# Shaping a minibinder against a flavin reductase like protein

The target is a bacterial flavin reductase like domain-containing protein: MNEQAEAAKKTTLRTIPYGLYVLGVKDGDQINAGTVNWVTQTAFAPPLVAIGVKKDSGLYASLKNSGTCALSFLESGQKDVAFAFFKPTTVEGNTVNGQAFETYETGAPVITSAPAWIEAKVVGEVDTGDHSCVVVEVTNAATKREFTLLTLDEVGVKYGG

The starting binder has 85 residues: SRQEEIEEMIEVVINRYEEYGGSDIYEYMIMINFVMKKLHLTKEEFKKEVKKYLKKKGFSKEEQKKLMEFIKEVLKEIEELEKLQ

Predicted complex (target, then binder):
């Protein structure tokens, strides 16, 4: 790819808007959780969501082993929650990385302060890059309140290229 | 204390770099921009605090140089985004 096309790729891909989420996984007796932003719905029937997950992460390894997950949707103003899940996962009682969590059908952690969440099962992936594009089928969900999703625009950064 | 809070947040950034390296610069843009805004640090103050943290934790001179070069790269990308706003 020439320099002009490389610059255009970076500029163009940065325009894709993203939210911020916490992906949680129960892997045997262990809990893993990490902040993700590469999330989009890709189908209605069955309801499919694609999630980009770093392949060299414990979170990805746990997701592959478990085959299920939870995705907590963060709202405007929850940058502190997003930041907490850039840390290695530590569980103390009913908190993960200092954040209260609950569990439902999968056992994966759902961040209690989040206004909405889904649980899902892995149905496929494209793993040819540094992140795997993991496709999950939604199996459970809740919306606790109306909310404005926390976005990268609110954080003041772009992602992509 | 404020100094402890600064160190804790910088530790999150550095620990992430130690675990995954710097290939995904965009995660660091998210984290560092958040840290600077949360703690009301300028880019220069943030760099100073990172240098202080690395010395306190006993990183080698080579490690410090590599990490500071990466931090500067991230801050440059943040600055470029600020010019578009």
């Amino acid at each position: 790819m020439n320099e002009q096309a490389e610059a255009a790729k970076k500029t163009t891909l940065r325009t894709i808007p993203y939210g911020l989420y916490v992906l949680g996984v129960k892997d045997g007796d262990q809990i893993n959780a990490g902040t993700v932003n590469w999330v989009t719905q890709t189908a209605f029937a069955p309801p499919l969501v694609a999630i980009g997950v770093k392949k060299d992460s414990g979170l990805y390894a746990s997701l592959k082993n478990s085959g299920t997950c939870a995705l907590s949707f963060l709202e405007s103003g929850q940058k502190d929650v997003a930041f907490a899940f850039f840390k290695p996962t530590t569980v103390e009682g009913n908190t993960v990385n200092g954040q209260a969590f609950e569990t439902y059908e999968t056992g994966a952690p759902v961040i209690t302060s989040a206004p909405a969440w889904i649980e899902a099962k892995v149905v496929g992936e494209v793993d040819t890059g540094d992140h795997s594009c993991v496709v999950v089928e939604v199996t459970n969900a809740a919306t606790k309140r109306e909310f404005t999703l926390l976005t990268l625009d609110e954080v003041g950064v772009k992602y992509g290229g | 204390s404020r100094q402890e809070e600064i160190e804790e947040m910088i530790e999150v950034v550095i620990n992430r770099y130690e675990e995954y390296g710097g290939s995904d610069i965009y995660e660091y843009m998210i984290m560092i921009n958040f840290v600077m805004k949360k703690l009301h640090l300028t880019k220069e103050e943030f760099k100073k605090e990172v240098k202080k943290y690395l010395k306190k934790k006993g990183f080698s001179k080579e490690e410090q140089k590599k990490l500071m070069e990466f931090i500067k790269e991230v801050l440059k990308e943040i600055e470029e985004l600020e010019k578009l706003q």

On the target, the site runs from a helix bearing Lys79, Asp80, Phe83 and Phe86 to a largely nonpolar stretch that includes Leu152, Val155, Val157 and Tyr159. Target Lys10, Arg14 and Lys54 add positive charge. The binder meets this surface with helices 1 and 2, the loop between them, and helix 4.

All effects on binding described here, like the structures behind them, come from computation rather than measurement. Each trial alters the best design so far, called the parent sequence.

## 1. What does D24E + Y26F + I30F + E77G do?

Predicted binding is much weaker, so the parent sequence stays. Binder Gly77 cannot keep the glutamate's salt bridges to target Lys10 and Arg14. In the binder's loop, Glu24 loses the bridge to target Lys54 and sits near the like-charged Asp130. On helix 2, Phe26 gives up a hydrogen bond to the target's Gly160 backbone, while the bulkier Phe30 shifts from target Leu152 and Val157 toward Ala82 and Phe83. Lost charge pairing is a plausible cause, though no change is isolated.

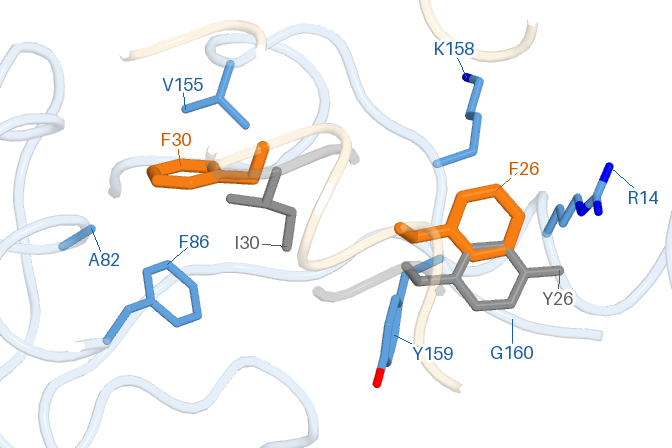
I30F and Y26F, with old side chains in gray and new ones in orange, sit among blue target residues including Arg14, Phe86 and Tyr159. The close-ups each come from a single predicted structure, whose polar contacts are dashed; the discussion ignores those that don't recur across predictions.

## 2. How does D24N + Y26Q fare?

Predicted affinity falls sharply, and neither change is kept. Binder Gln26 preserves the tyrosine's contacts with target Tyr159 and Gly160. The neutral Asn24, however, only grazes target Lys54 and Tyr159, to which the aspartate bonded. Binder Glu27 also loses its bridge to Lys54, so leaving that target charge unpaired may explain the drop.

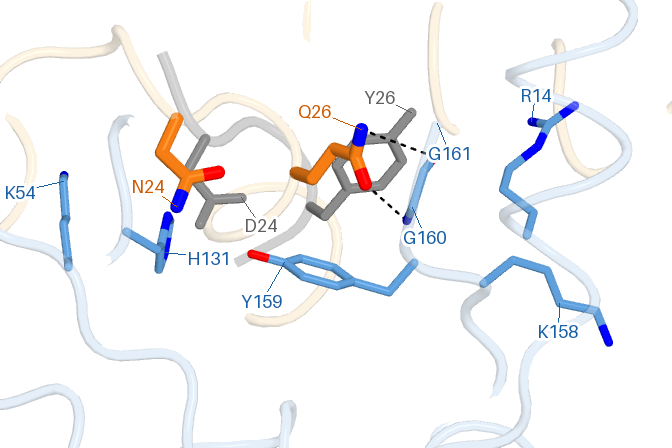
Y26Q and D24N are shown with target Lys54, His131, Tyr159 and Gly160.

## 3. What follows from E19R + F34Y?

Predicted binding is stronger, and this becomes the parent sequence. On binder helix 1, Glu19 hardly reaches target Pro88, whereas the longer arginine lies against it and hydrogen bonds to the Phe86 backbone. On helix 2, Tyr34 keeps the ring's contacts with target Lys79, Asp80 and Phe83 and adds a hydrogen bond to Asp80. Both changes add a polar contact without sacrificing packing, so either could supply the gain.

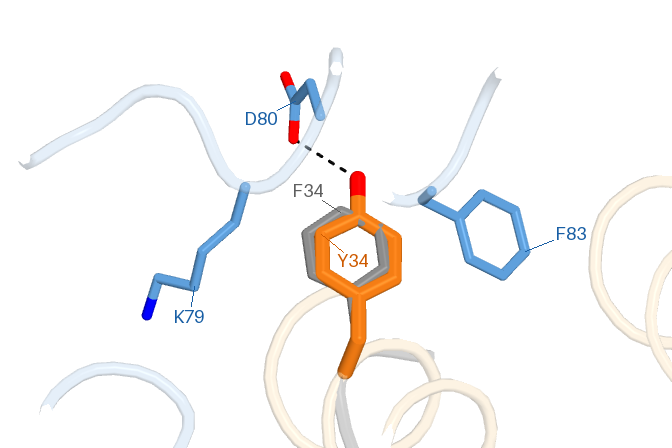
F34Y appears beside target Lys79, Asp80 and Phe83.

## 4. Does M9L + Y20E + Y26Q + E27L help or hurt?

The set is expected to hurt and is dropped. Binder Leu9 still touches target Phe83, and Gln26 retains the tyrosine's contacts. Binder Leu27 stays against target Phe86 but cannot pair with Lys54, and binder Asp24 loses its bridge to that lysine too. Glu20 on helix 1 supplies a replacement bridge, at the cost of the tyrosine's packing against target Lys54, Asp56 and Ser57. The trade appears unfavorable.

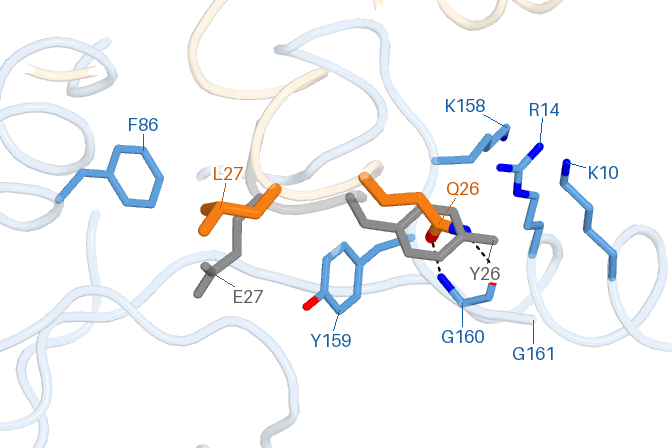
Y26Q and E27L are drawn with target Phe86, Tyr159 and Gly160.

## 5. What about M9Q + E27L?

Predicted affinity falls steeply, leaving the parent sequence in place. Binder positions 24 and 27 again lose their bridges to target Lys54, now with no Glu20 to compensate. Binder Gln9 still meets target Phe83, but sets a polar amide against the ring. Either difference might explain why the loss exceeds that in trial 4.

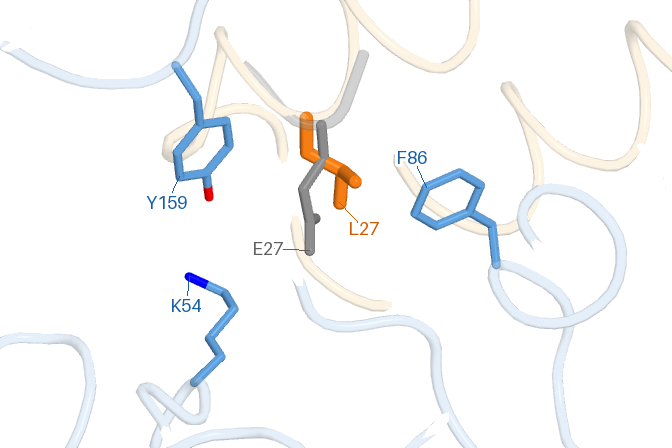
E27L is seen with target Lys54, Phe86 and Tyr159.

## 6. What comes of V12E + D24V + M29W + M31F?

Predicted binding is far weaker, and the set is discarded. The variant has no reliable modelled position, so its contacts are unknown. In the parent sequence, Val12 and Met31 cover target Phe83 and Phe86, Met29 touches target Val157, and Asp24 pairs with target Lys54. Adding charge and bulk at nonpolar contacts while removing a salt bridge could spoil the fit.

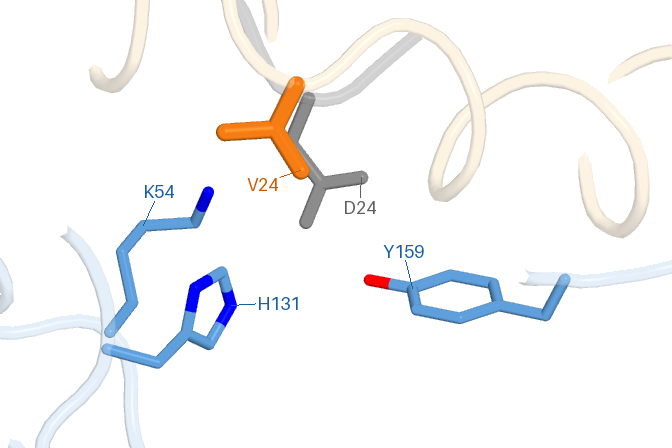
D24V, laid onto the parent sequence's pose, is shown with target Lys54, His131 and Tyr159.

## 7. How does R16Y + D24N + E69D + L81N compare?

Predicted affinity rises, and all four changes carry forward. On binder helix 4, Asn81 adds a hydrogen bond to the target's Lys158 backbone, which a leucine side chain cannot make. Binder Tyr16 rests on target Phe86 without the arginine's backbone bond, and Asn24 bonds to target Tyr159 but loses the Lys54 bridge. Binder position 69 makes no lasting contact either way. The new backbone bond is a plausible, unproven source of the gain. D24N also appears in trial 2, so accompanying changes evidently matter.

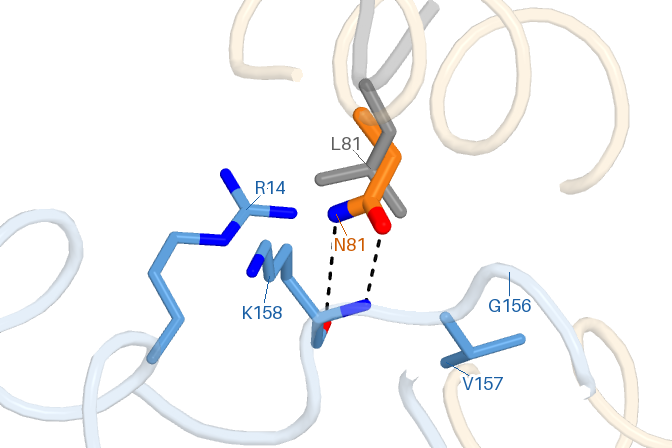
L81N is pictured with target Arg14, Gly156, Val157 and Lys158.

## 8. What is the effect of V12W + R19L + Y34R + N81W?

These changes are expected to hurt badly and are not kept. The binder cannot be placed with confidence, so any explanation is tentative. Its Trp12 may be too large for the valine's space beside target Phe83, Phe86 and Lys87. The other changes replace side chains that hydrogen bond to target Phe86, Asp80 and Lys158.

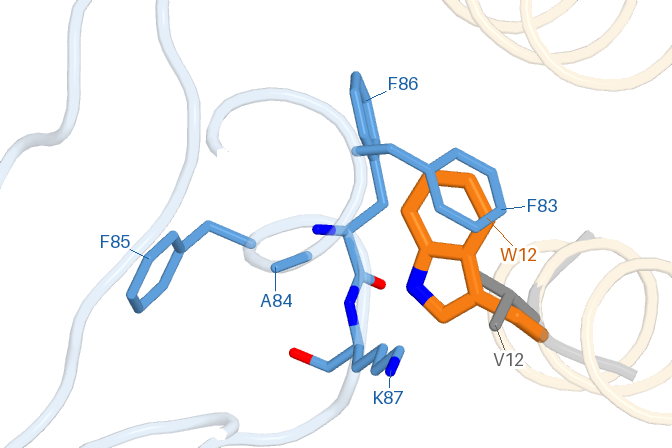
V12W, overlaid on the parent sequence's pose, appears with target Phe83, Phe86 and Lys87.

## 9. Where does E27L + L84Q lead?

Predicted binding is weaker, so the parent sequence stands. On binder helix 4, Gln84 hydrogen bonds to target Arg14, which the leucine simply leans on. Binder Leu27 touches target Asn37 and Phe86 but forfeits the Lys54 bridge, and binder Lys38 loses its bridge to target Asp80. E27L has now accompanied three losses, suggesting that the charge matters, although it is never changed alone.

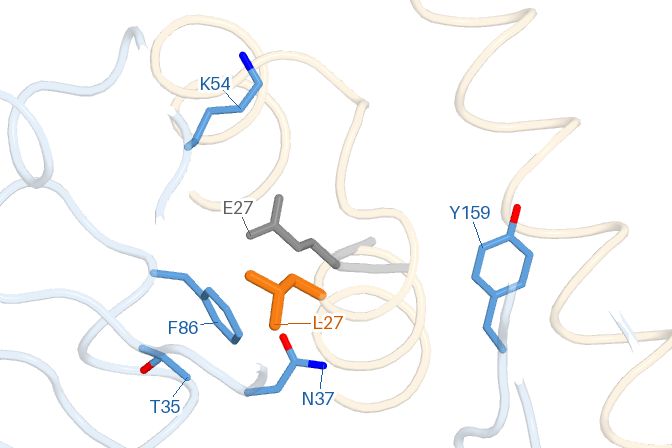
E27L is displayed among target Asn37, Lys54, Phe86 and Tyr159.

## 10. What happens with M9W + N15I + R19V + Y26V?

Predicted affinity falls a long way, with no dependable binding arrangement, and the set is dropped. Valines at binder positions 19 and 26 cannot make the former side-chain hydrogen bonds to the target backbone at Phe86 and Gly160. Binder Trp9 may also crowd target Phe83. Binder Asn15 only brushes target Pro88, so it has little contact to lose.

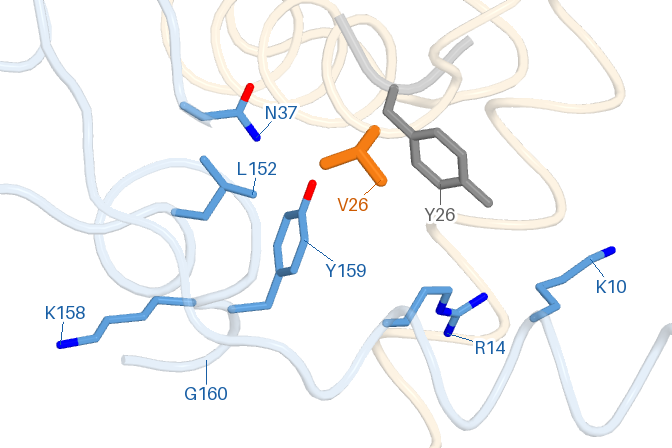
Y26V is shown with target Arg14, Lys158, Tyr159 and Gly160.

## 11. Does V12G + N24H + Y26I + E27Q help or hurt?

The combination is expected to hurt greatly and is set aside. Its placement on the target is uncertain. Binder Gly12 removes the side chain that meets target Phe83, Phe86 and Lys87, and may loosen helix 1. Binder Gln27 lacks the charge to pair with target Lys54, while the other changes replace the hydrogen bond partners of target Tyr159 and Gly160.

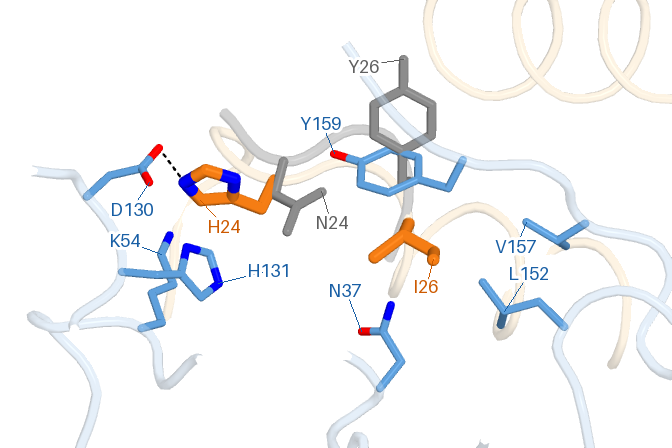
Y26I and N24H appear with target Lys54, Asp130, His131 and Tyr159.

## 12. What does Y26F + K37E do?

Predicted binding is stronger, making this the parent sequence. On binder helix 2, Lys37 scarcely contacts target Glu154 and Val155, whereas Glu37 forms a salt bridge with target Lys79. Binder Phe26 loses the hydroxyl's bond to target Gly160 but lies against Arg14, Tyr159 and Gly160. Binder Tyr34 and Lys38 lose their polar links to target Asp80. The new charge pair may outweigh these losses, though the phenylalanine could also contribute.

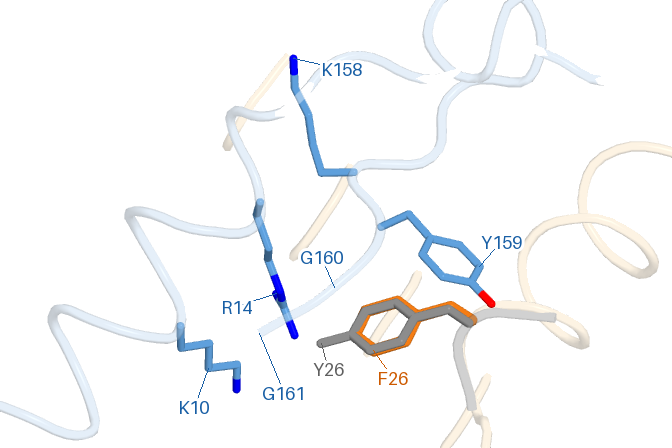
Y26F is drawn beside target Arg14, Tyr159 and Gly160.

## 13. How does I30L + E37K fare?

Predicted affinity falls sharply, and both changes are discarded. Restoring binder Lys37 breaks the bridge to target Lys79, although the links to Asp80 return. Binder Leu30 keeps target Leu152, Val157 and Tyr159 but loses Phe86 and Val155. Leucine matches isoleucine in size and branches differently, so shape at this position may matter alongside the lost bridge.

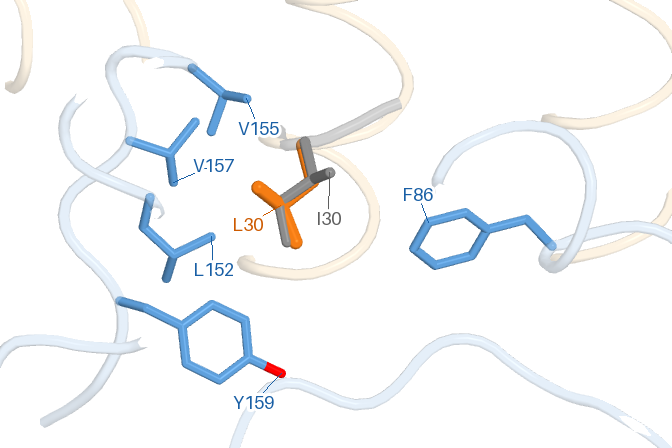
I30L sits among target Phe86, Leu152, Val155, Val157 and Tyr159.

## 14. What follows from M9L + M29E + E77V + Q85S?

Predicted binding is much weaker, and the parent sequence is retained. Binder Val77 gives up the salt bridge to target Arg14, which binder Glu29 takes over while still touching target Val157. Binder Leu9 stays on target Phe83, and the terminal Ser85 settles against target Lys158. With the bridge replaced, the contacts explain the large drop poorly, though binder Asn81 loses its backbone bond and Ile30 loses target Tyr159.

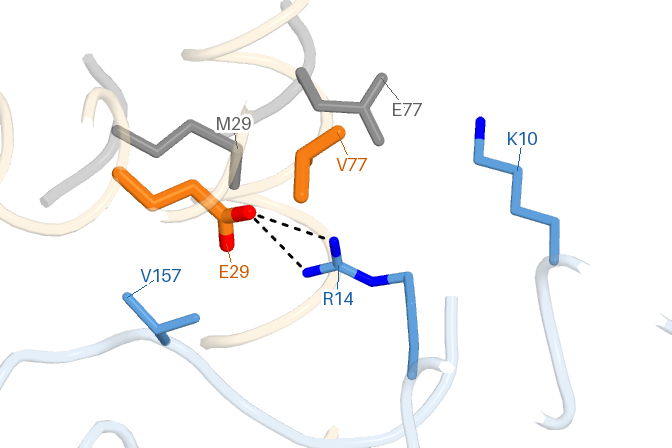
M29E and E77V are pictured with target Lys10, Arg14 and Val157.

## 15. What about R19Q + N24F?

The pair is expected to hurt considerably and is not kept. Binder Gln19 loses the arginine's hold on target Phe86 and Pro88. In the binder's loop, Phe24 exchanges a hydrogen bond to target Tyr159 for contact with Asp130 and His131, polar neighbors that probably suit a nonpolar ring poorly.

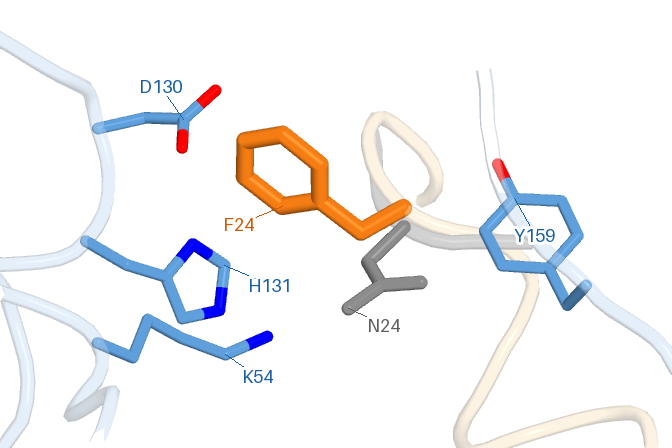
N24F is seen with target Lys54, Asp130, His131 and Tyr159.

## 16. What comes of R19V + M29L?

Predicted affinity falls steeply, so the parent sequence stays. Binder Leu29 touches target Val157 as the methionine does, but the short Val19 makes no stable contact. Binder Phe26 also shifts from target Arg14 and Gly160 toward Asn37 and Leu152. Every replacement of binder Arg19 accompanies a large loss, which suggests that its reach and backbone bond matter, though no trial isolates it.

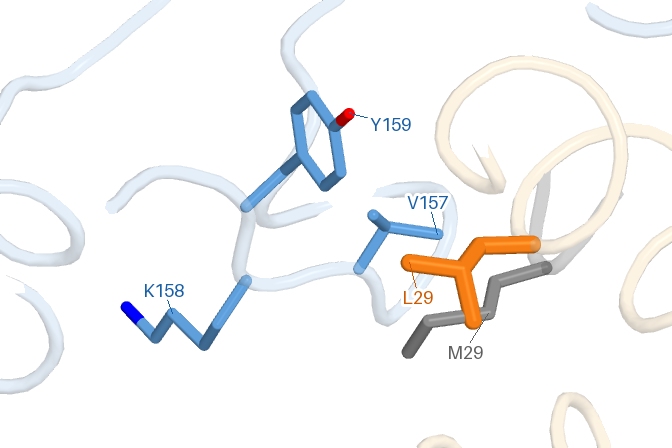
M29L is shown next to target Val157, Lys158 and Tyr159.

## The resulting design

The best design comes from trial 12 and carries R16Y + E19R + D24N + Y26F + F34Y + K37E + E69D + L81N. Its interface is modelled with confidence, and its predicted binding is much stronger than that of the starting binder.

Its sequence is: SRQEEIEEMIEVVINYYERYGGSNIFEYMIMINYVMEKLHLTKEEFKKEVKKYLKKKGFSKEEQKKLMDFIKEVLKEIEENEKLQ

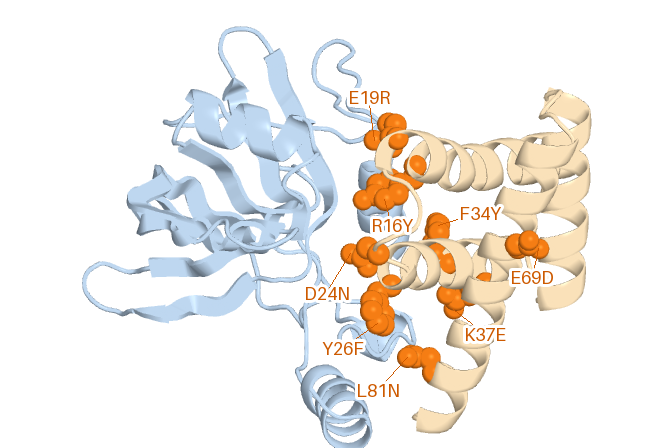
The whole complex shows the target in pale blue and the binder in pale orange, with side chains that differ from the start as orange spheres.

## What this target wants from a binder

Because the changes come in groups, preferences at single positions are inferences. The predictions favor a nonpolar center, with binder Met9, Val12, Tyr16, Met31, Tyr34 and Val35 covering the target's Phe83 and Phe86 patch. Binder Ile30 links that patch to target Leu152, Val155 and Val157, and an aromatic ring at binder position 26 lies against target Tyr159.

Around this center, they favor acidic side chains at binder positions 27, 37 and 77, facing target Lys54, Lys79 and Arg14 respectively. They also favor hydrogen bonds from a long arginine at 19 to the target's Phe86 backbone, and from asparagines at 24 and 81 to target Tyr159 and the Lys158 backbone.

The predictions argue against leaving target Lys54 without an acidic partner, shortening binder Arg19 or reshaping Ile30. They likewise disfavor designs that put charge, great bulk or glycine in place of binder Val12.